Fitting a nanobody to a bacterial cyclophilin-like fold protein

The site on this bacterial cyclophilin-like fold protein posed a mixed chemical problem. Aromatic rings, which favor nonpolar company, lay near charged side chains and exposed backbone groups, which need water or a polar partner. A binder had to accommodate both. All structures and effects on binding described here came from a prediction model, not from laboratory tests.

Target sequence: MPDTVRLSIDYQTFEIALYDNATTRAMCAALPQTIAMTRWGGEYYGSFSTRIAVDSDRRSDFQPGEVALWPAGNAFCIFFGPTPVSTGETPRMASPGVAIGKIAGDIEALHEMDDDIVATLSK

Starting nanobody: QVQLQESGGGLVQAGGSLRLSCAASGSSGVIKNMGWYRQAPGKQREFVAISLGGITVYAGSVKGRFTISRDNAKNTVYLQMNSLEPEDTAVYYCNVNHRSRQYWGQGTQVTVSA

Predicted structure:
């Protein structure tokens, strides 16, 4: 399993530093993935094309720049701000999910992107 | 700009049912992210039920009793509330997320008497 994966949206490229768990290993085995994503507050979410195994270690609160699996939708999530279910200024997932990793570096471009995007995850 | 119109609140005895509606107007295209939230006096607003691209999530306190549904042709979201309890008394708000903006309804009062 690699230490990082690439996230590409339009002409922007981000590197994701991966956590090590059953979900990240399953995701990496299914790469590349092209994911149609929809904005929900400070989050983009979109379903993986294949079922991704769900690790047992789940949480609902994330930090800006974290990416995660939302099991209810089999969805890849990119957090960059509070969502409608947040109780404060940090991102909160609609229901508990699995942390995949964190984008290294600047995430400000995510705030300016369209409501609907197409993301590619690759090694 | 999206305008939201909530309806269906009222006074009901414990064990009763209500159906809330929220119609969204003034939008271009289908609204994908719609939901219901509530605020009881002196408490923080909490989510009740949300539909994210057709995937539903319920607060634990209402699961099995409330059902969210939607009519995409009308950009309308519904909340069927069954087996109501006094603890469900609150102002219920519709929320939609569309075009990178959040929109909140004016709220509809639900009061559940013992």
């Amino acid at each position: 399993m690699p230490d990082t994966v690439r996230l590409s949206i339009d002409y922007q490229t981000f590197e994701i530093a991966l956590y090590d768990n059953a979900t990240t290993r399953a995701m990496c085995a299914a790469l590349p993935q092209t994911i149609a994503m929809t904005r929900w507050g400070g989050e983009y979410y979109g379903s993986f094309s294949t079922r991704i195994a769900v690790d047992s270690d789940r949480r609902s609160d994330f930090q800006p720049g974290e990416v995660a699996l939302w099991p209810a939708g089999n969805a890849f999530c990119i957090f960059f701000g509070p969502t409608p279910v947040s109780t404060g200024e940090t991102p909160r997932m609609a229901s508990p999910g699995v942390a995949i990793g964190k984008i290294a570096g600047d995430i400000e471009a995510l705030h300016e992107m369209d409501d609907d995007i197409v993301a590619t995850l690759s090694k | 700009q999206v305008q939201l119109q909530e309806s269906g609140g009222g006074l009901v005895q414990a064990g009763g049912s209500l159906r809330l509606s929220c119609a969204a107007s003034g939008s271009s295209g289908v609204i994908k992210n719609m939901g219901w939230y509530r605020q009881a006096p002196g408490k923080q607003r909490e989510f009740v039920a949300i539909s994210l691209g057709g995937i539903t999530v319920y607060a634990g306190s209402v699961k099995g009793r409330f059902t969210i549904s939607r009519d995409n042709a009308k950009n309308t979201v519904y909340l069927q509330m069954n087996s109501l309890e006094p603890e469900d008394t609150a102002v219920y708000y519709c929320n939609v997320n569309h075009r990178s903006r959040q929109y909140w309804g004016q709220g509809t009062q639900v009061t559940v008497s013992a």

Numbering runs sequentially along each chain, without an antibody scheme. At the start, the binder's CDR2 loop covered target W40, Y45 and W70, while CDR1 reached target T38 through W40, Y45 and D116. CDR3 met target D115, and the framework rested on target P84 and V85. Each round altered the working design, meaning the best one so far.

1. The changes I55N, N95T and S100T gave a much poorer predicted binder. Binder I55 had lain against target W70 and A72, framework N95 had grazed target P84, and S100 had hydrogen-bonded to target D115. The variant could not be placed reliably, so its contacts were unknown and no single change could be blamed. The starting design stayed.

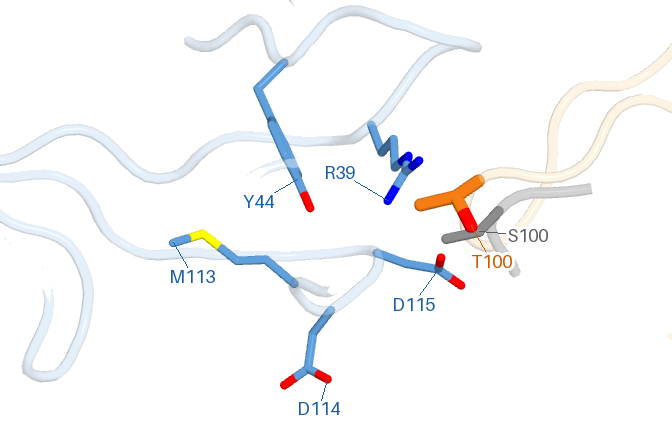
S100T overlaid on the earlier pose near target R39 and D115, with the old side chain gray, the new one orange and target residues blue. Only one of the repeated predictions is pictured each time, with dashes for its possible hydrogen bonds; only those that persist from model to model count as bonds in the text.

2. With S100K alone, the modelled interaction became much stronger. This CDR3 position gave up its side-chain hydrogen bond to target D115, kept the backbone one, and gained a bond to the backbone of target M113. Lysine's reach may have outweighed its like charge beside target R39. Elsewhere, binder I55 picked up target G73, and binder N97 lost its bond to target G41. K100 entered the working design.

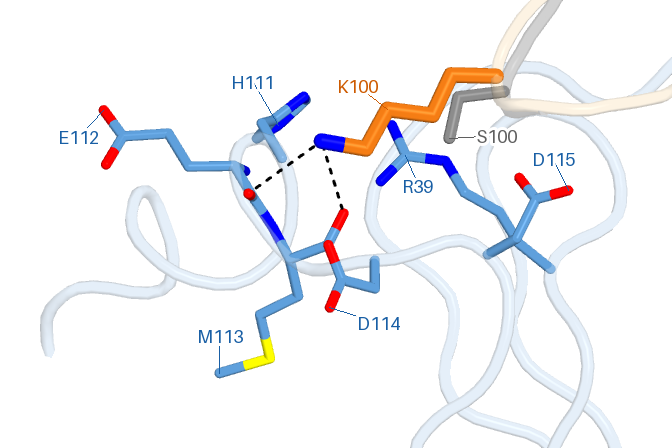
S100K with target R39, M113 and D115.

3. N97S, H98F and R99N, all in CDR3, produced a better predicted binder. Serine only brushed target W40 and P84, whereas asparagine had packed against W40. Position 98 still grazed target D115, and position 99 kept its backbone bond there. Binder K100 lost its M113 bond, and I55 its G73 contact. The contacts did not explain the gain, but all three changes were carried forward.

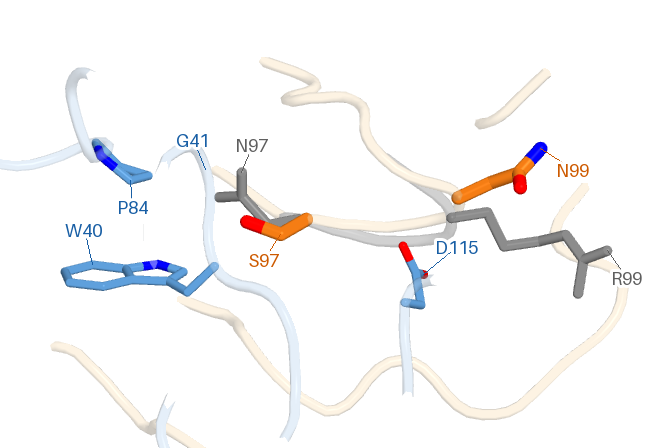
N97S and R99N with target W40, G41, P84 and D115.

4. Combining V57I, S97G and Q102R made the modelled interaction far weaker. Binder V57 had sat against target W70 and A94, S97 near target W40, and Q102 against target P84. No dependable pose emerged, which left the cause unresolved, and the changes were dropped.

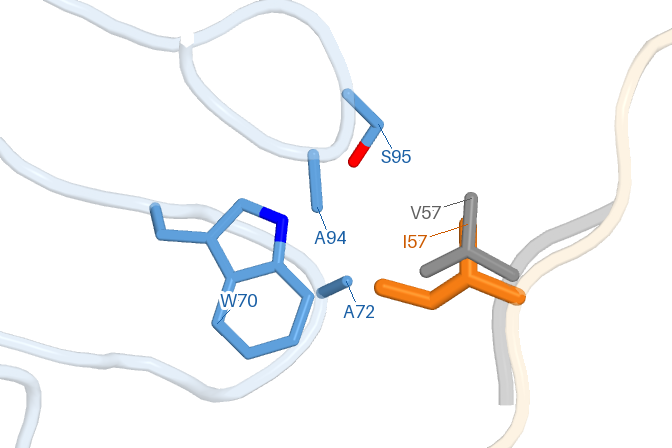
V57I overlaid on the earlier pose near target W70 and A94.

5. L52Y by itself yielded a much poorer predicted binder. In CDR2, leucine had nestled among target W40, Y45 and W70. Tyrosine instead met target T38 and Y45 and hydrogen-bonded to target S47. The whole binder shifted, pulling its N33 off target W40 and its F47 off target V85. The long, hydroxyl-tipped ring probably fitted the aromatic cluster badly, and new bonds did not compensate. Leucine stayed.

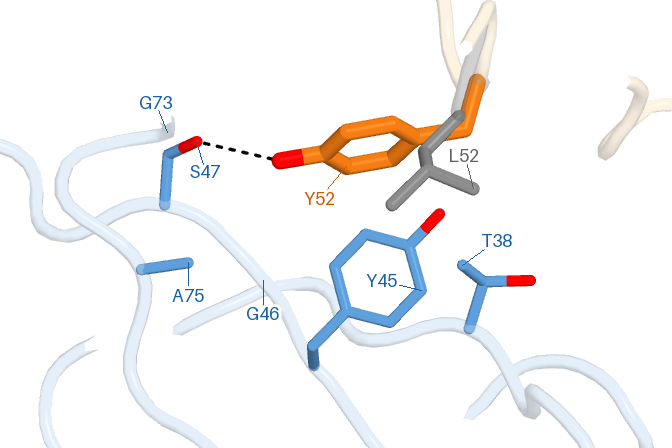
L52Y with target T38, Y45 and S47, the old binder overlaid on the new pose.

6. After I55S and N99H, the modelled interaction was weaker. Serine still touched target W70 but no longer A72, and binder Q102 left target P84. Histidine kept the backbone bond to target D115 and added packing there, while binder K100 regained its bond to target M113. Reduced nonpolar cover at 55 was a plausible cause, though it was not isolated. Neither change was kept.

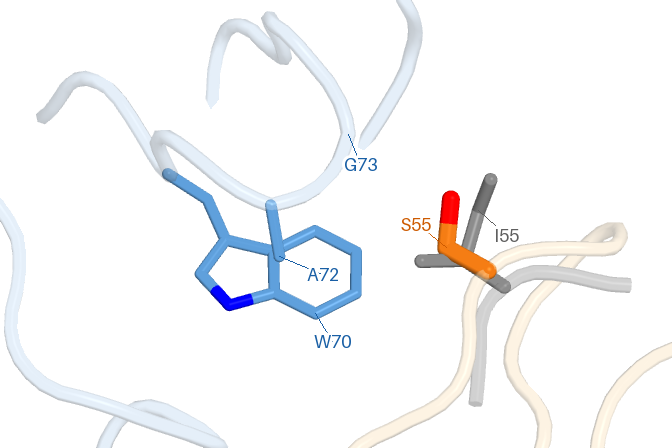
I55S with target W70, A72 and G73.

7. The CDR2 pair G53N and T56L made a better predicted binder. Asparagine preserved glycine's backbone bond to target Y45 and added a side chain that lay against that residue. Binder I55 also regained target G73. Position 56 had no lasting target contact before or after, so N53 offered the more direct explanation, although the two were never separated. Both joined the working design.

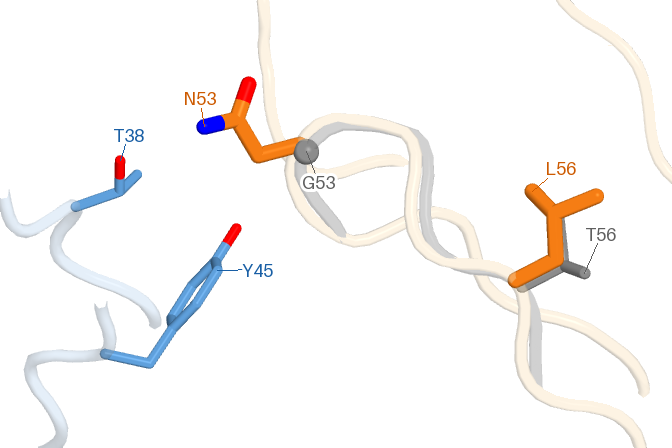
G53N and T56L with target T38 and Y45.

8. The modelled interaction weakened with L52I, S97G and F98L. Isoleucine met the same target W40, Y45 and W70 as leucine, and position 98 still skimmed target D115. Glycine lost serine's light contacts, and binder I55 slipped off target G73. Altered branching at 52 or a looser CDR3 might have mattered, but the contacts could not distinguish them. The set was discarded.

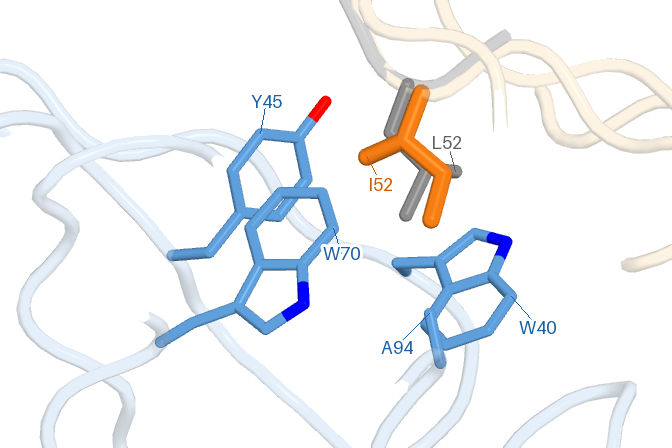
L52I with target W40, Y45, W70 and A94.

9. A much poorer predicted binder resulted from L52Y, V57I and N95H. Tyrosine again left target W40 and W70 for T38, this time bonding to the backbone of target S47. Isoleucine traded target A94 for A72 and G73, and histidine pressed against target P84. The pose shifted, with binder N33 again losing target W40. This resembled round 5, so L52Y could have been enough. Nothing was retained.

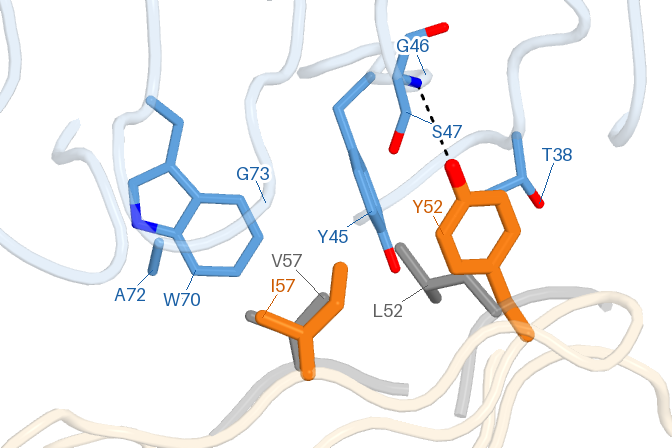
L52Y and V57I with target Y45, S47 and W70, the old binder overlaid on the new pose.

10. G29R with I55V left the modelled interaction about the same. Position 29, in CDR1, made no persistent target contact as either glycine or arginine. Valine covered target W70, A72 and G73 just as isoleucine had, suggesting that a smaller nonpolar group sufficed. The working design was unchanged.

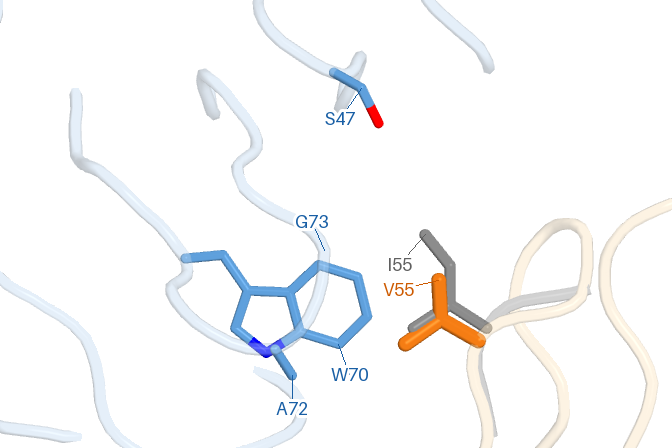
I55V with target W70, A72 and G73.

11. L52I and F98P together gave a far poorer predicted binder. Isoleucine again kept all three aromatic partners, and proline still grazed target D115. However, binder N99 lost its backbone bond to D115, and I55 lost target G73. Proline restricts backbone geometry and may have distorted CDR3, though L52I could also have contributed. Both changes were set aside.

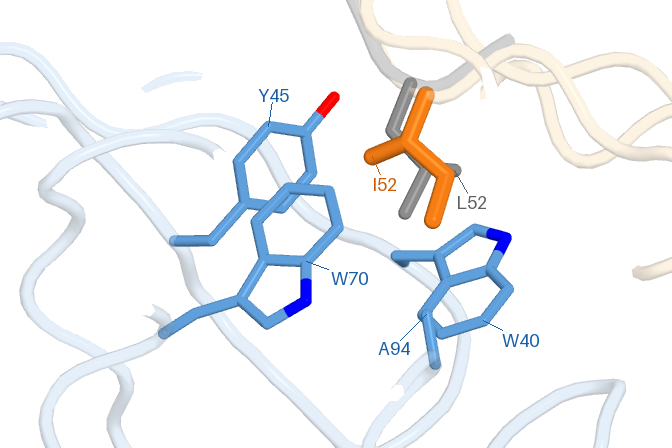
L52I with target W40, Y45 and W70.

12. Under V57Y and S97N, the modelled interaction became much weaker. Tyrosine left target A94 and hydrogen-bonded to target Y45, while asparagine met target R39 and the backbone of G41. The pose moved, and binder N33 lost both target W40 and Y45. Earlier designs had held their pose with N97, so the bulky ring at 57 was the likelier cause. The pair was dropped.

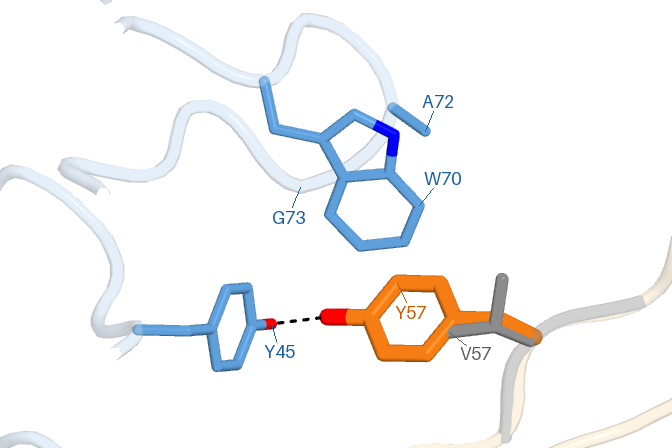
V57Y with target Y45 and W70, the old binder overlaid on the new pose.

13. I50V was neither a better nor a poorer predicted binder. In CDR2, isoleucine had packed against target W40 and A94, whereas valine only brushed A94. That extra packing apparently contributed little, but with no gain from trimming it, I50 remained.

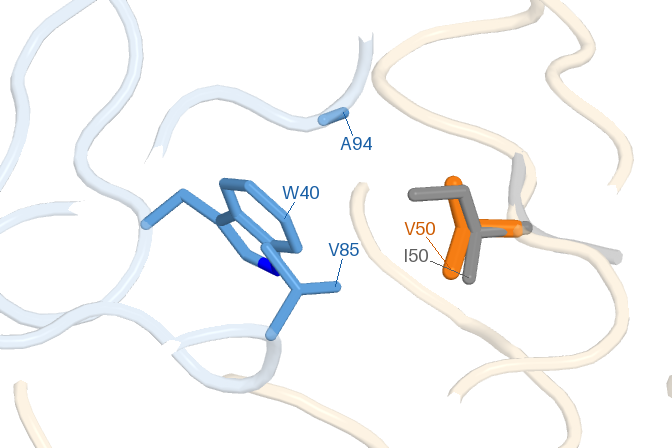
I50V with target W40, V85 and A94.

14. I50N, N53K and I55V weakened the modelled interaction greatly. Asparagine left target W40 and A94, lysine exchanged target Y45 for a salt bridge to target D116, and valine lost steady contact. In the shifted pose, binder N33 also let go of target R39 and W40. Since I55V had been tolerated, suspicion fell on polarity at 50 or the long, charged side chain at 53. None was kept.

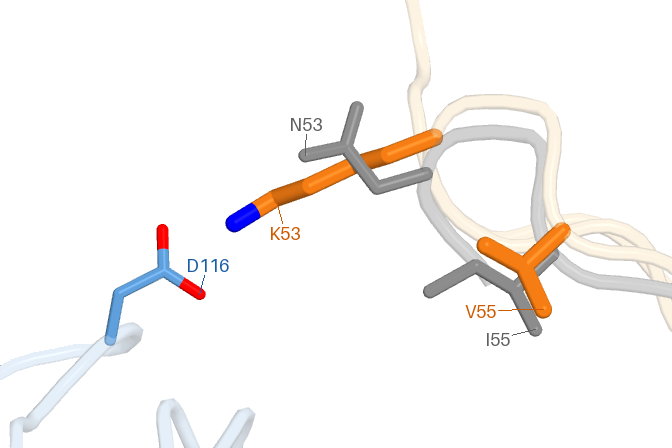
I55V and N53K with target D116, the old binder overlaid on the new pose.

15. With L52W, V57W and N95M, the variant was a much poorer predicted binder. Binder W52 abandoned the aromatic cluster for target A36 through T38 and D116. W57 moved to target Y45, S47 and G73, while M95 reached target W40. The binder shifted, and its N33 lost target W40 and Y45. The two large rings probably could not fit the original arrangement, though no change was isolated. The working design stood.

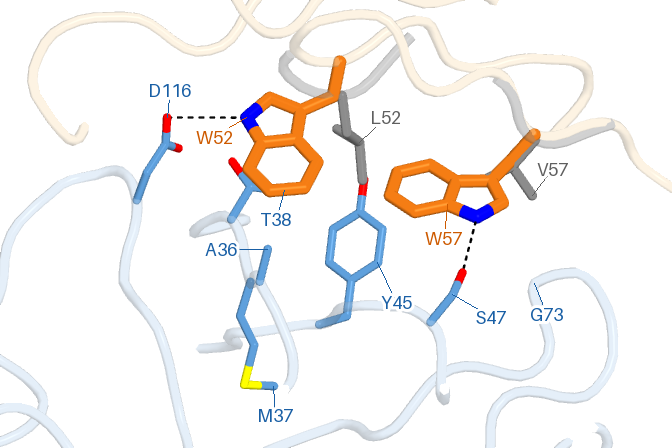
L52W and V57W with target T38, Y45 and D116, the old binder overlaid on the new pose.

16. On its own, I55V made no appreciable difference to the modelled interaction. Contacts with target W70, A72 and G73 all survived, supporting the reading of round 10 that isoleucine's extra carbon was dispensable. I55 was nevertheless retained.

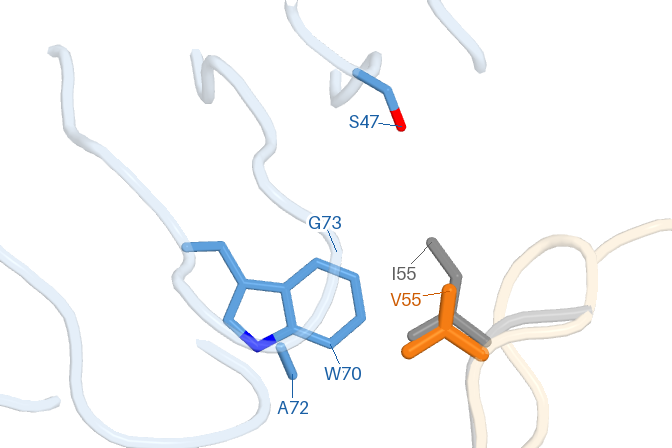
I55V with target S47, W70, A72 and G73.

17. L52F and F98A gave an about equally good predicted binder. Phenylalanine kept target W40, Y45 and W70 and added A94, while alanine still grazed target D115. Binder N53 lost its packing on target Y45 and I55 lost target A72, but binder F47 and Q102 gained contacts. A ring could therefore fit at 52, hinting that tyrosine's hydroxyl had been the difficulty. Neither change was adopted.

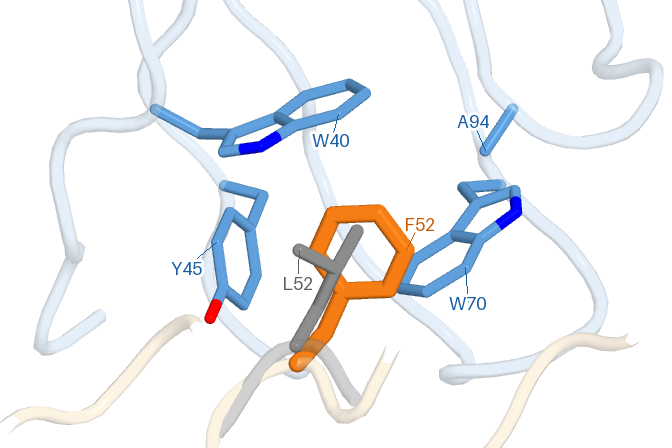
L52F with target W40, Y45, W70 and A94.

The best design overall came from round 7 and carried G53N, T56L, N97S, H98F, R99N and S100K. It was a much better predicted binder than the start, with a confidently modelled interface.

Final nanobody: QVQLQESGGGLVQAGGSLRLSCAASGSSGVIKNMGWYRQAPGKQREFVAISLNGILVYAGSVKGRFTISRDNAKNTVYLQMNSLEPEDTAVYYCNVSFNKRQYWGQGTQVTVSA

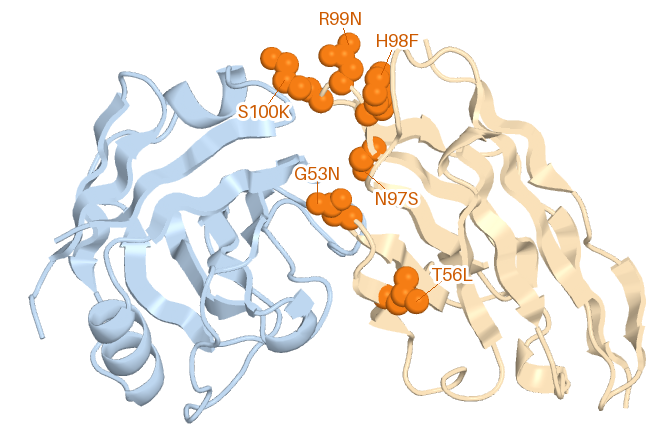
The final complex, with the target pale blue, the binder pale orange and side chains that differ from the start as orange spheres.

The predictions favored nonpolar CDR2 side chains of moderate size over target W40, Y45, W70 and A94. That meant leucine at binder 52, with phenylalanine apparently tolerated, isoleucine or valine at 50 and 55, and valine at 57. Around this core, they favored lysine at 100 and, as part of a pair, asparagine at 53 against target Y45. The best design also held target D115 through the backbone at 99 and 100, and target D116 through K32. Binder N33 bonded to target R39 and Y45, while framework Y37 and F47 covered target V85.

The clearest change to avoid was tyrosine at 52. Isoleucine or tryptophan at 52, larger residues at 57, polar ones at 50 or 55, lysine at 53, replacements at 95, glycine at 97 and proline at 98 appeared only in poorer combinations, so their individual costs remained uncertain. New hydrogen bonds or salt bridges never made up for a shifted pose in these predictions.